# Designing a minibinder against a ribosomal subunit interface protein

The starting design was a helical minibinder of 67 residues, lying across the β-sheet of a ribosomal subunit interface protein from a candidate-phyla bacterium. The structures and outcomes described here were all computed, and none was measured.

Target sequence: MKINITANNIEVTEPLKAHIEERIHSLDKFLSKHDPDNVQTWVVVARTTNHHKHGDVYQAEINLRVGGDAFMAKAEGSDMRAVIDEVKDKVKAELIQHKDKNLRHSE

Starting binder: SLSKKALEEMRDRRIAYKSLGLFQPFHDAIQAGSPAAAEHKRKLLREIRFLSPETRSQFEFLIAAAQ

Computed backbone of the complex, before any changes:
Amino acid sequence: MKINITANNIEVTEPLKAHIEERIHSLDKFLSKHDPDNVQTWVVVARTTNHHKHGDVYQAEINLRVGGDAFMAKAEGSDMRAVIDEVKDKVKAELIQHKDKNLRHSE
Amino acid sequence: SLSKKALEEMRDRRIAYKSLGLFQPFHDAIQAGSPAAAEHKRKLLREIRFLSPETRSQFEFLIAAAQ
């Protein structure tokens, strides 16, 4: 799996990069039927201070391209790591739902 | 059985797959400083207009972050 990380107005430190990569790789078991060379992921992390609010708003997006499908999710909140966890869980739920649909013959 | 909402989400996912495919040459051209980036961006922007507003907004965020 190729993971591309893009940041806007936030520094991607080594601990943050490791957190992102660990969360993305937690999805690998739902992708095991695919050639790793045909799985691409774009991760965006961002910080903004201007929504007529005090303090920072962190945003993340995961865009996963695999097997003729795209799985995309985003979230925002006051804690960058929590936002990344939330987005990853949204993508996981989409992957599980897609897998269940393809395996739903109860025969 | 599939609801109307589920069918629309499946269509949106297929268009998003094509759009991410168009995003890759745009991203590569930006990274290389290539003048081809403008044409790749135009093709990408044309395709994402077929996405639902929510999914299109996600692509716009991705595109902005790449530049």

In binder helix 1, L20, F23 and Q24 gathered around target W42, while R13 and Y17 lay along the target's turn from R65 to F71. In binder helix 3, Q58 and F59 met target M72, and F61, L62 and A65 covered the sheet around target W42, V44 and A46. Each candidate mutated the binder and was compared with the best design so far.

## 1. L20F and Q58R

With L20F and Q58R, the candidate ranked far lower than the start. L20 had rested against target W42, N63 and R65, and Q58 against target E61, M72 and K74. The model found no reliable placement for the mutant, so neither mutation could be singled out.

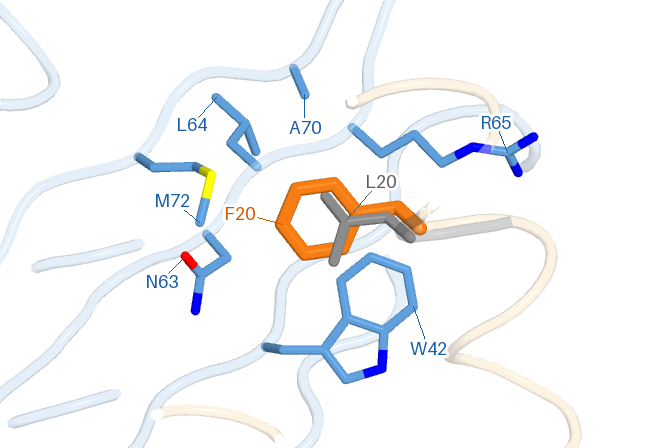
L20F beside target W42, N63 and R65, with the old side chain gray, the new one orange and target residues blue. Dashes in these pictures mark polar contacts in a single prediction; the discussion ignores those that don't recur across predictions.

## 2. R13S and Q24H

R13S with Q24H came out far behind in the prediction. R13 had lain against target D69 and F71, while Q24 touched target W42 and hydrogen-bonded to Q40. Serine lacks arginine's reach, and histidine holds its polar atoms differently from glutamine. Either might explain why the complex became uncertain.

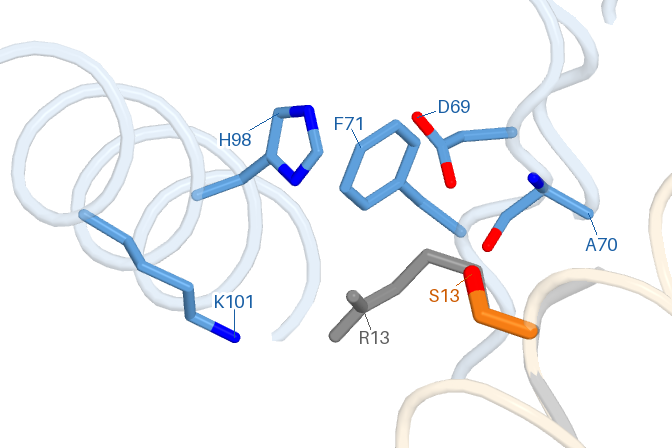
R13S, overlaid on the earlier pose, near target D69, A70 and F71.

## 3. L2A and L20K

L2A and L20K made the binder much less likely to bind, by the model, and left its position unresolved. L2, in a loop, had no consistent target contact. The likelier cause was therefore L20K, which would bring a positive charge beside target W42 and the similarly charged R65.

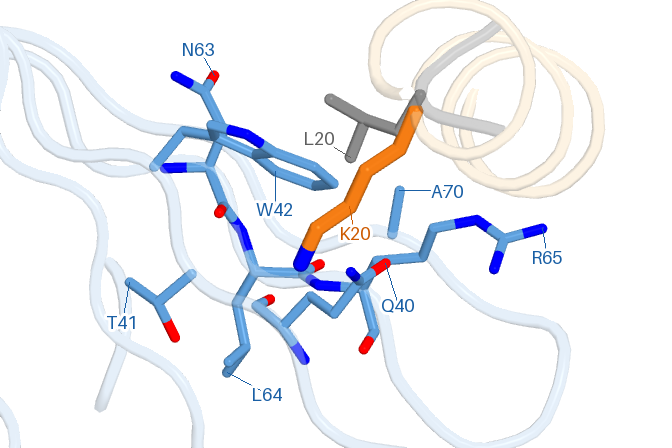
L20K, overlaid on the earlier pose, near target W42, N63 and R65.

## 4. L20Q

L20Q alone weakened the modelled interaction. Glutamine still touched target W42 and R65 but lost leucine's contact with N63. Together with the earlier candidates, this suggested that the site suited a compact, nonpolar side chain.

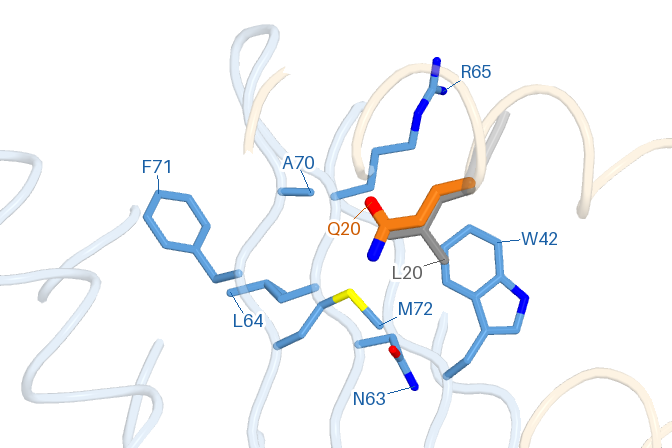
L20Q among target W42, N63 and R65.

## 5. R13H and Y17Q

The candidate carrying R13H and Y17Q ranked lower. H13 kept target D69 and hydrogen-bonded to the backbone of A70, but left F71. Q17 kept target G68 and D69 but lost both the packing and the backbone hydrogen bond with R65. The smaller pair probably covered the turn less well.

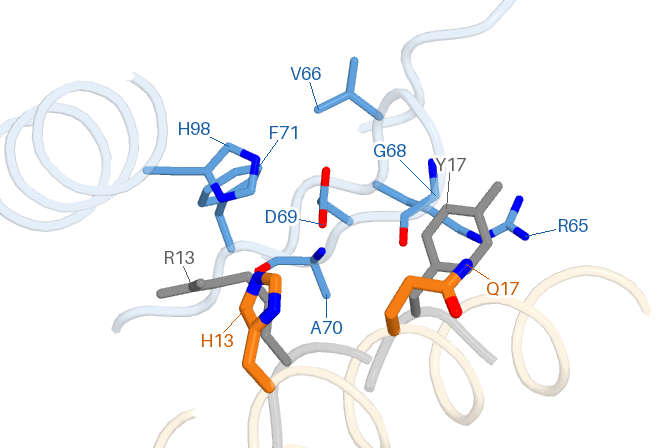
Y17Q and R13H along target R65, G68, D69, A70 and F71.

## 6. Q24E and Q58M

Q24E and Q58M came out ahead in the prediction. E24 preserved glutamine's contacts with target Q40 and W42. M58 retained target E61, M72 and K74 and added A73, plausibly because a flexible, nonpolar chain could settle along that strand. The credit could not be divided, and both mutations entered the best design so far.

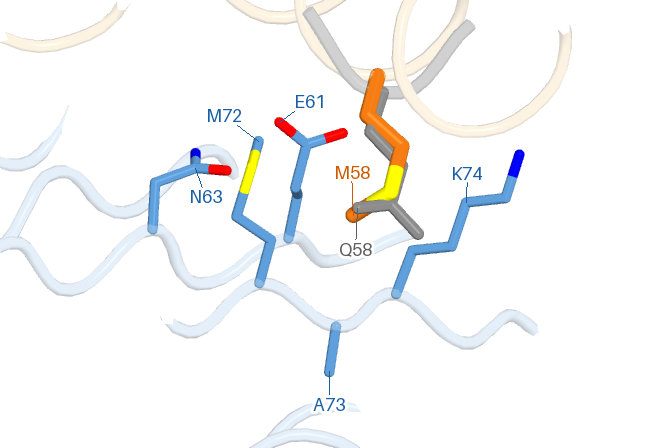
Q58M against target E61, M72, A73 and K74.

## 7. M58D and F61H

With M58D and F61H, the modelled interaction became much weaker. D58 formed a salt bridge with target K74, but lost M72 and A73 and sat near the negative E61. H61 hydrogen-bonded to target E61 and kept V44 while losing A46. These polar bonds, and others gained by binder R13, apparently could not offset the lost packing and charge repulsion.

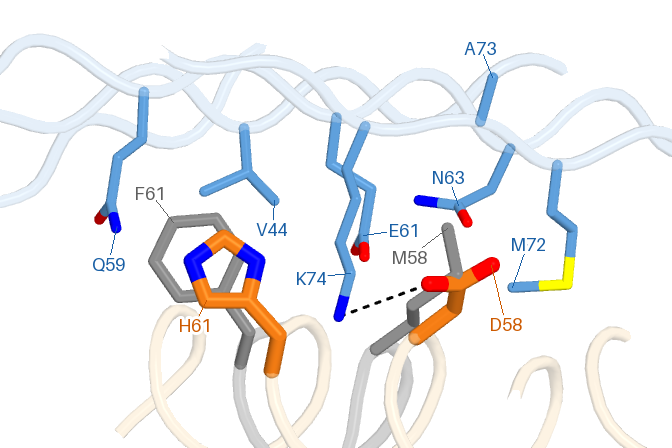
M58D and F61H near target V44, E61, M72 and K74.

## 8. F61A and L62A

F61A with L62A ranked far lower, with no dependable binding position. F61 had covered target V44, A46 and E61, whereas L62 only grazed the sheet by this stage. Losing the ring probably mattered most, although L62 might also have supported the binder's fold.

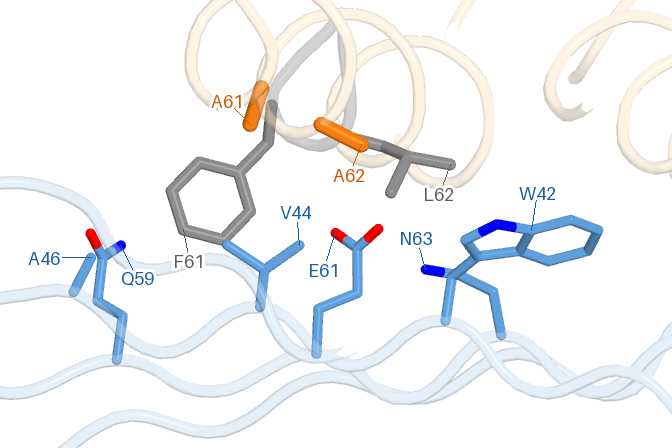
F61A and L62A, overlaid on the earlier pose, facing target W42, V44, A46 and E61.

## 9. Y17D and L20R

Y17D and L20R fell far behind in the prediction, and the binder no longer docked convincingly. Both original residues had packed against target R65. Aspartate would put a negative charge near target D69 and arginine a positive one near R65, so either could have been repelled.

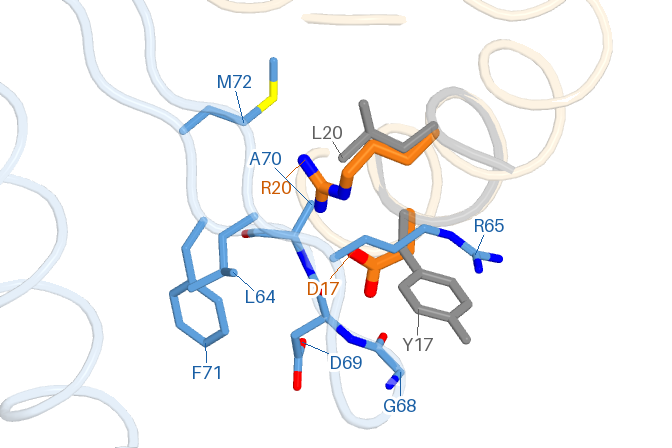
L20R and Y17D, overlaid on the earlier pose, near target R65, G68 and D69.

## 10. A65L

A65L made binding much less likely, by the model. Alanine's methyl group had sat against target V44. No trustworthy complex emerged with leucine, which suggested that the helix approached the sheet too closely here to admit a bigger side chain.

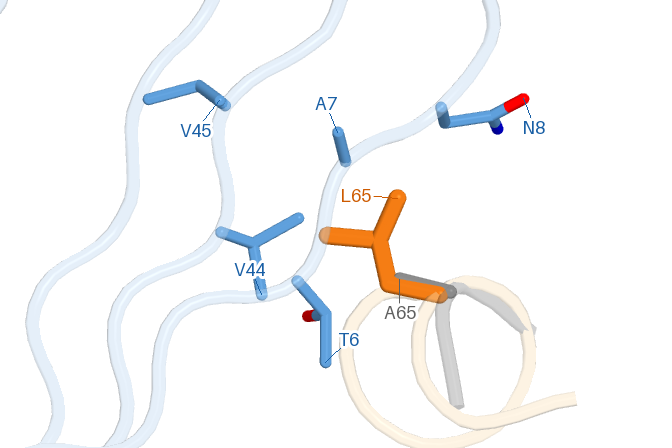
A65L, overlaid on the earlier pose, near target T6 and V44.

## 11. M58R

The single mutation M58R ranked far lower. Arginine kept target E61 and M72 and hydrogen-bonded to the M72 backbone, but lost A73 and K74. Binder R13 gained a salt bridge to target E94, without rescuing the candidate. Since aspartate had also fared poorly, position 58 seemed to prefer an uncharged chain. Arginine here might also have accounted for the first candidate's result.

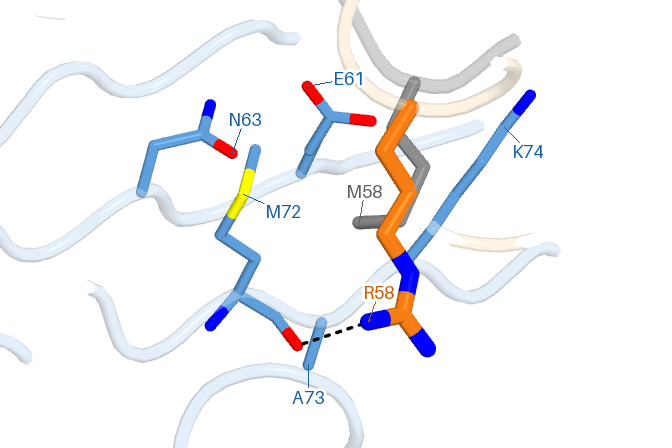
M58R beside target E61, M72, A73 and K74.

## 12. F59W

F59W came out far behind in the prediction. Phenylalanine had leaned on target M72, and with tryptophan the binder's placement became doubtful. The larger ring may have crowded the interface or the binder's own helices, though no contacts were available to show which.

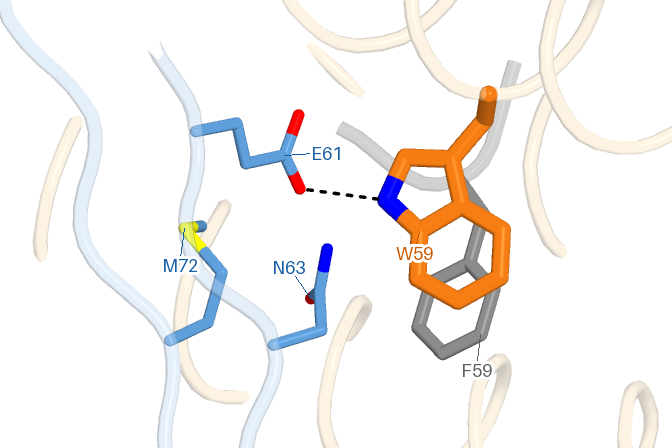
F59W near target E61, N63 and M72.

## 13. A6E

A6E strengthened the modelled interaction. Alanine had made no lasting target contact, whereas glutamate reached a target helix, packing against K101 and forming a salt bridge with R104. Binder E9 also paired with target K101, while R13 gained a backbone hydrogen bond to target A70 and Y17 reached V66. The acid plausibly suited this basic patch, and E6 joined the best design so far.

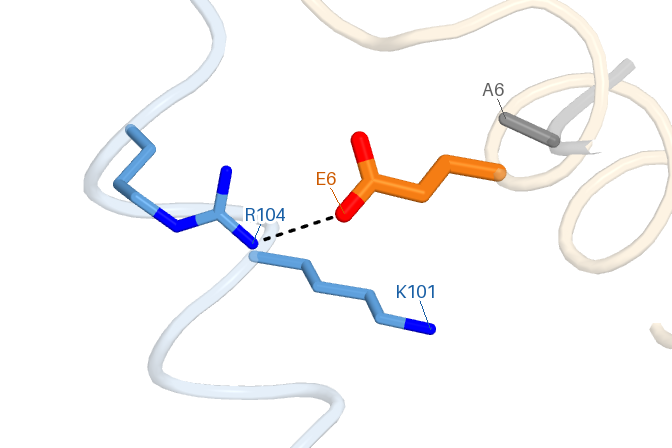
A6E beside target K101 and R104.

## 14. A16I and E24D

With A16I and E24D, the candidate ranked far lower and had no well-defined pose. A16 had just brushed target A70 and M72, perhaps leaving little room for isoleucine. E24 had engaged target Q40 and W42 and formed a salt bridge with K2, all of which the shorter aspartate might struggle to reach.

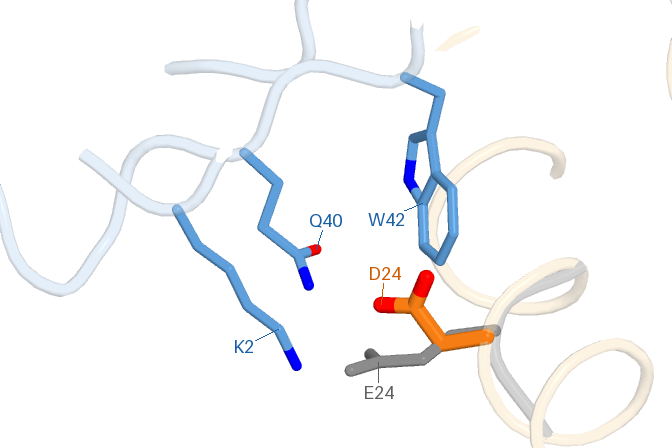
E24D, overlaid on the earlier pose, near target K2, Q40 and W42.

## 15. E9R and H27Q

E9R and H27Q made the binder more likely to bind, by the model. Position 9 exchanged a salt bridge with target K101 for one with E94. Q27 replaced histidine's packing on target W42 with hydrogen bonds to N4 and W42. Although binder E6 lost its bridge to target R104, the new polar pairings apparently compensated. Both mutations passed into the best design so far, their separate contributions unknown.

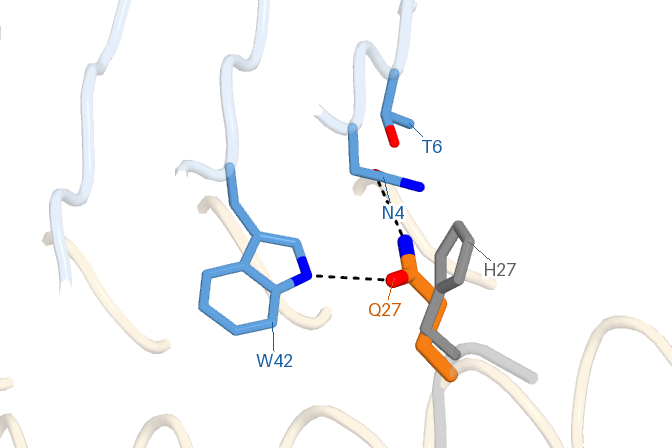
H27Q near target N4, T6 and W42.

## 16. F23A and L62Y

F23A with L62Y came out behind in the prediction. A23 still touched target W42, and Y62 packed against target W42 and V44, which leucine had only skimmed. However, binder Q27 lost its hydrogen bonds and A65 left target V44. Moving aromatic bulk from helix 1 to helix 3 may have disturbed the surrounding fit.

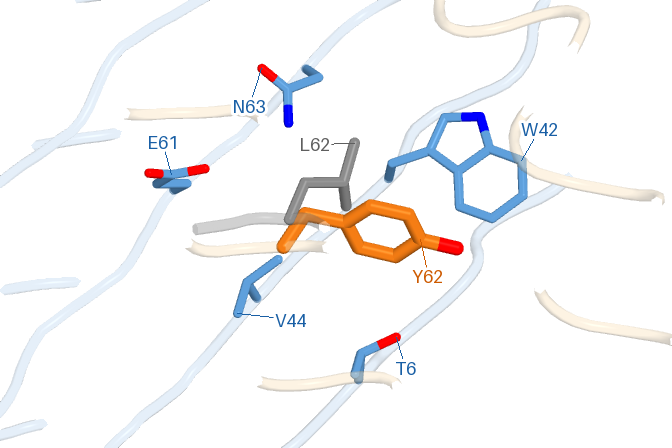
L62Y facing target W42, V44 and N63.

## 17. Q27M and F61Y

Q27M and F61Y gave a weaker modelled interaction. M27 hardly reached the target and lacked glutamine's hydrogen bonds to N4 and W42. Y61 hydrogen-bonded to target Q59 and kept V44 and E61, but lost A46. Farther away, binder E6 and R13 lost contacts with target K101 and H98, respectively. Either mutation could have been responsible.

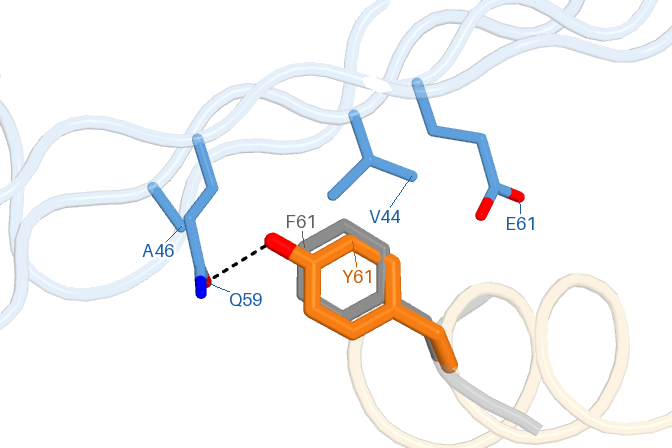
F61Y among target V44, A46, Q59 and E61.

## 18. L2Y and F61K

The candidate with L2Y and F61K ranked lower. Y2 kept leucine's contact with target K101, hydrogen-bonded to its backbone and added H105. K61, however, gave up all of phenylalanine's packing and lay near the positive target K74, while binder A65 lost target V44. The losses on the sheet probably outweighed the gains at the loop.

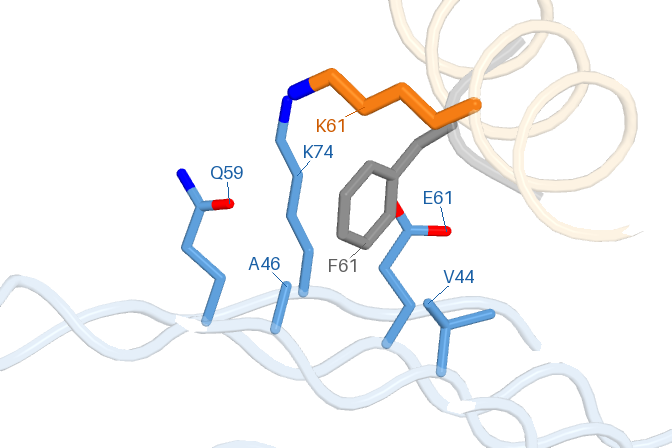
F61K near target V44, A46, E61 and K74.

## 19. E6A

E6A came out about level in the prediction. Glutamate had packed against target K101 and formed a salt bridge with it, whereas alanine scarcely touched it. The contacts did not explain why this cost so little, although R9 and Q27 may have made the earlier benefit redundant. E6 was retained.

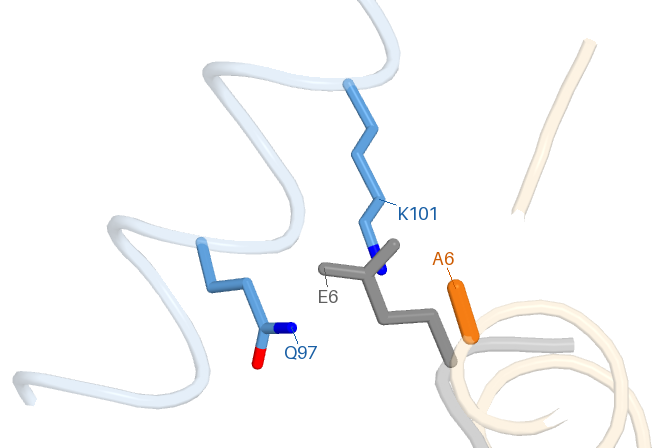
E6A near target Q97 and K101.

## What this target wants from a binder

The best design overall was candidate 15, carrying A6E, E9R, Q24E, H27Q and Q58M. It ranked far higher than the start, with a confidently predicted interface.

Final binder: SLSKKELERMRDRRIAYKSLGLFEPFQDAIQAGSPAAAEHKRKLLREIRFLSPETRSMFEFLIAAAQ

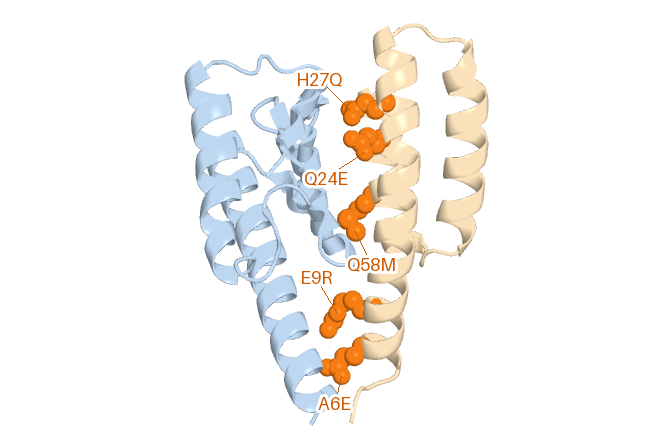
The final complex, with the target pale blue, the binder pale orange and side chains that differ from the start as orange spheres.

On the target's sheet, the predictions favored closely fitted nonpolar side chains: binder L20 by target W42, M58 and F59 by M72, F61 over V44 and A46, and a small A65 against V44. Single mutations supported the choices at 20, 58, 59 and 65. The case for F61, for F23 against target W42, and for R13 and Y17 along the target's turn rested on paired mutations.

Around that core, the predictions favored polar side chains with enough reach: binder E24 for target K2 and Q40, Q27 for N4 and W42, and R9 and R13 for E94. Binder E6 complemented target K101 but appeared dispensable in the final design.

The predictions disfavored extra bulk at binder positions 59 and 65, polar or charged residues at 20, charge at 58, and candidates that replaced F61. Added hydrogen bonds or salt bridges generally did not pay when they came at the expense of packing on the sheet.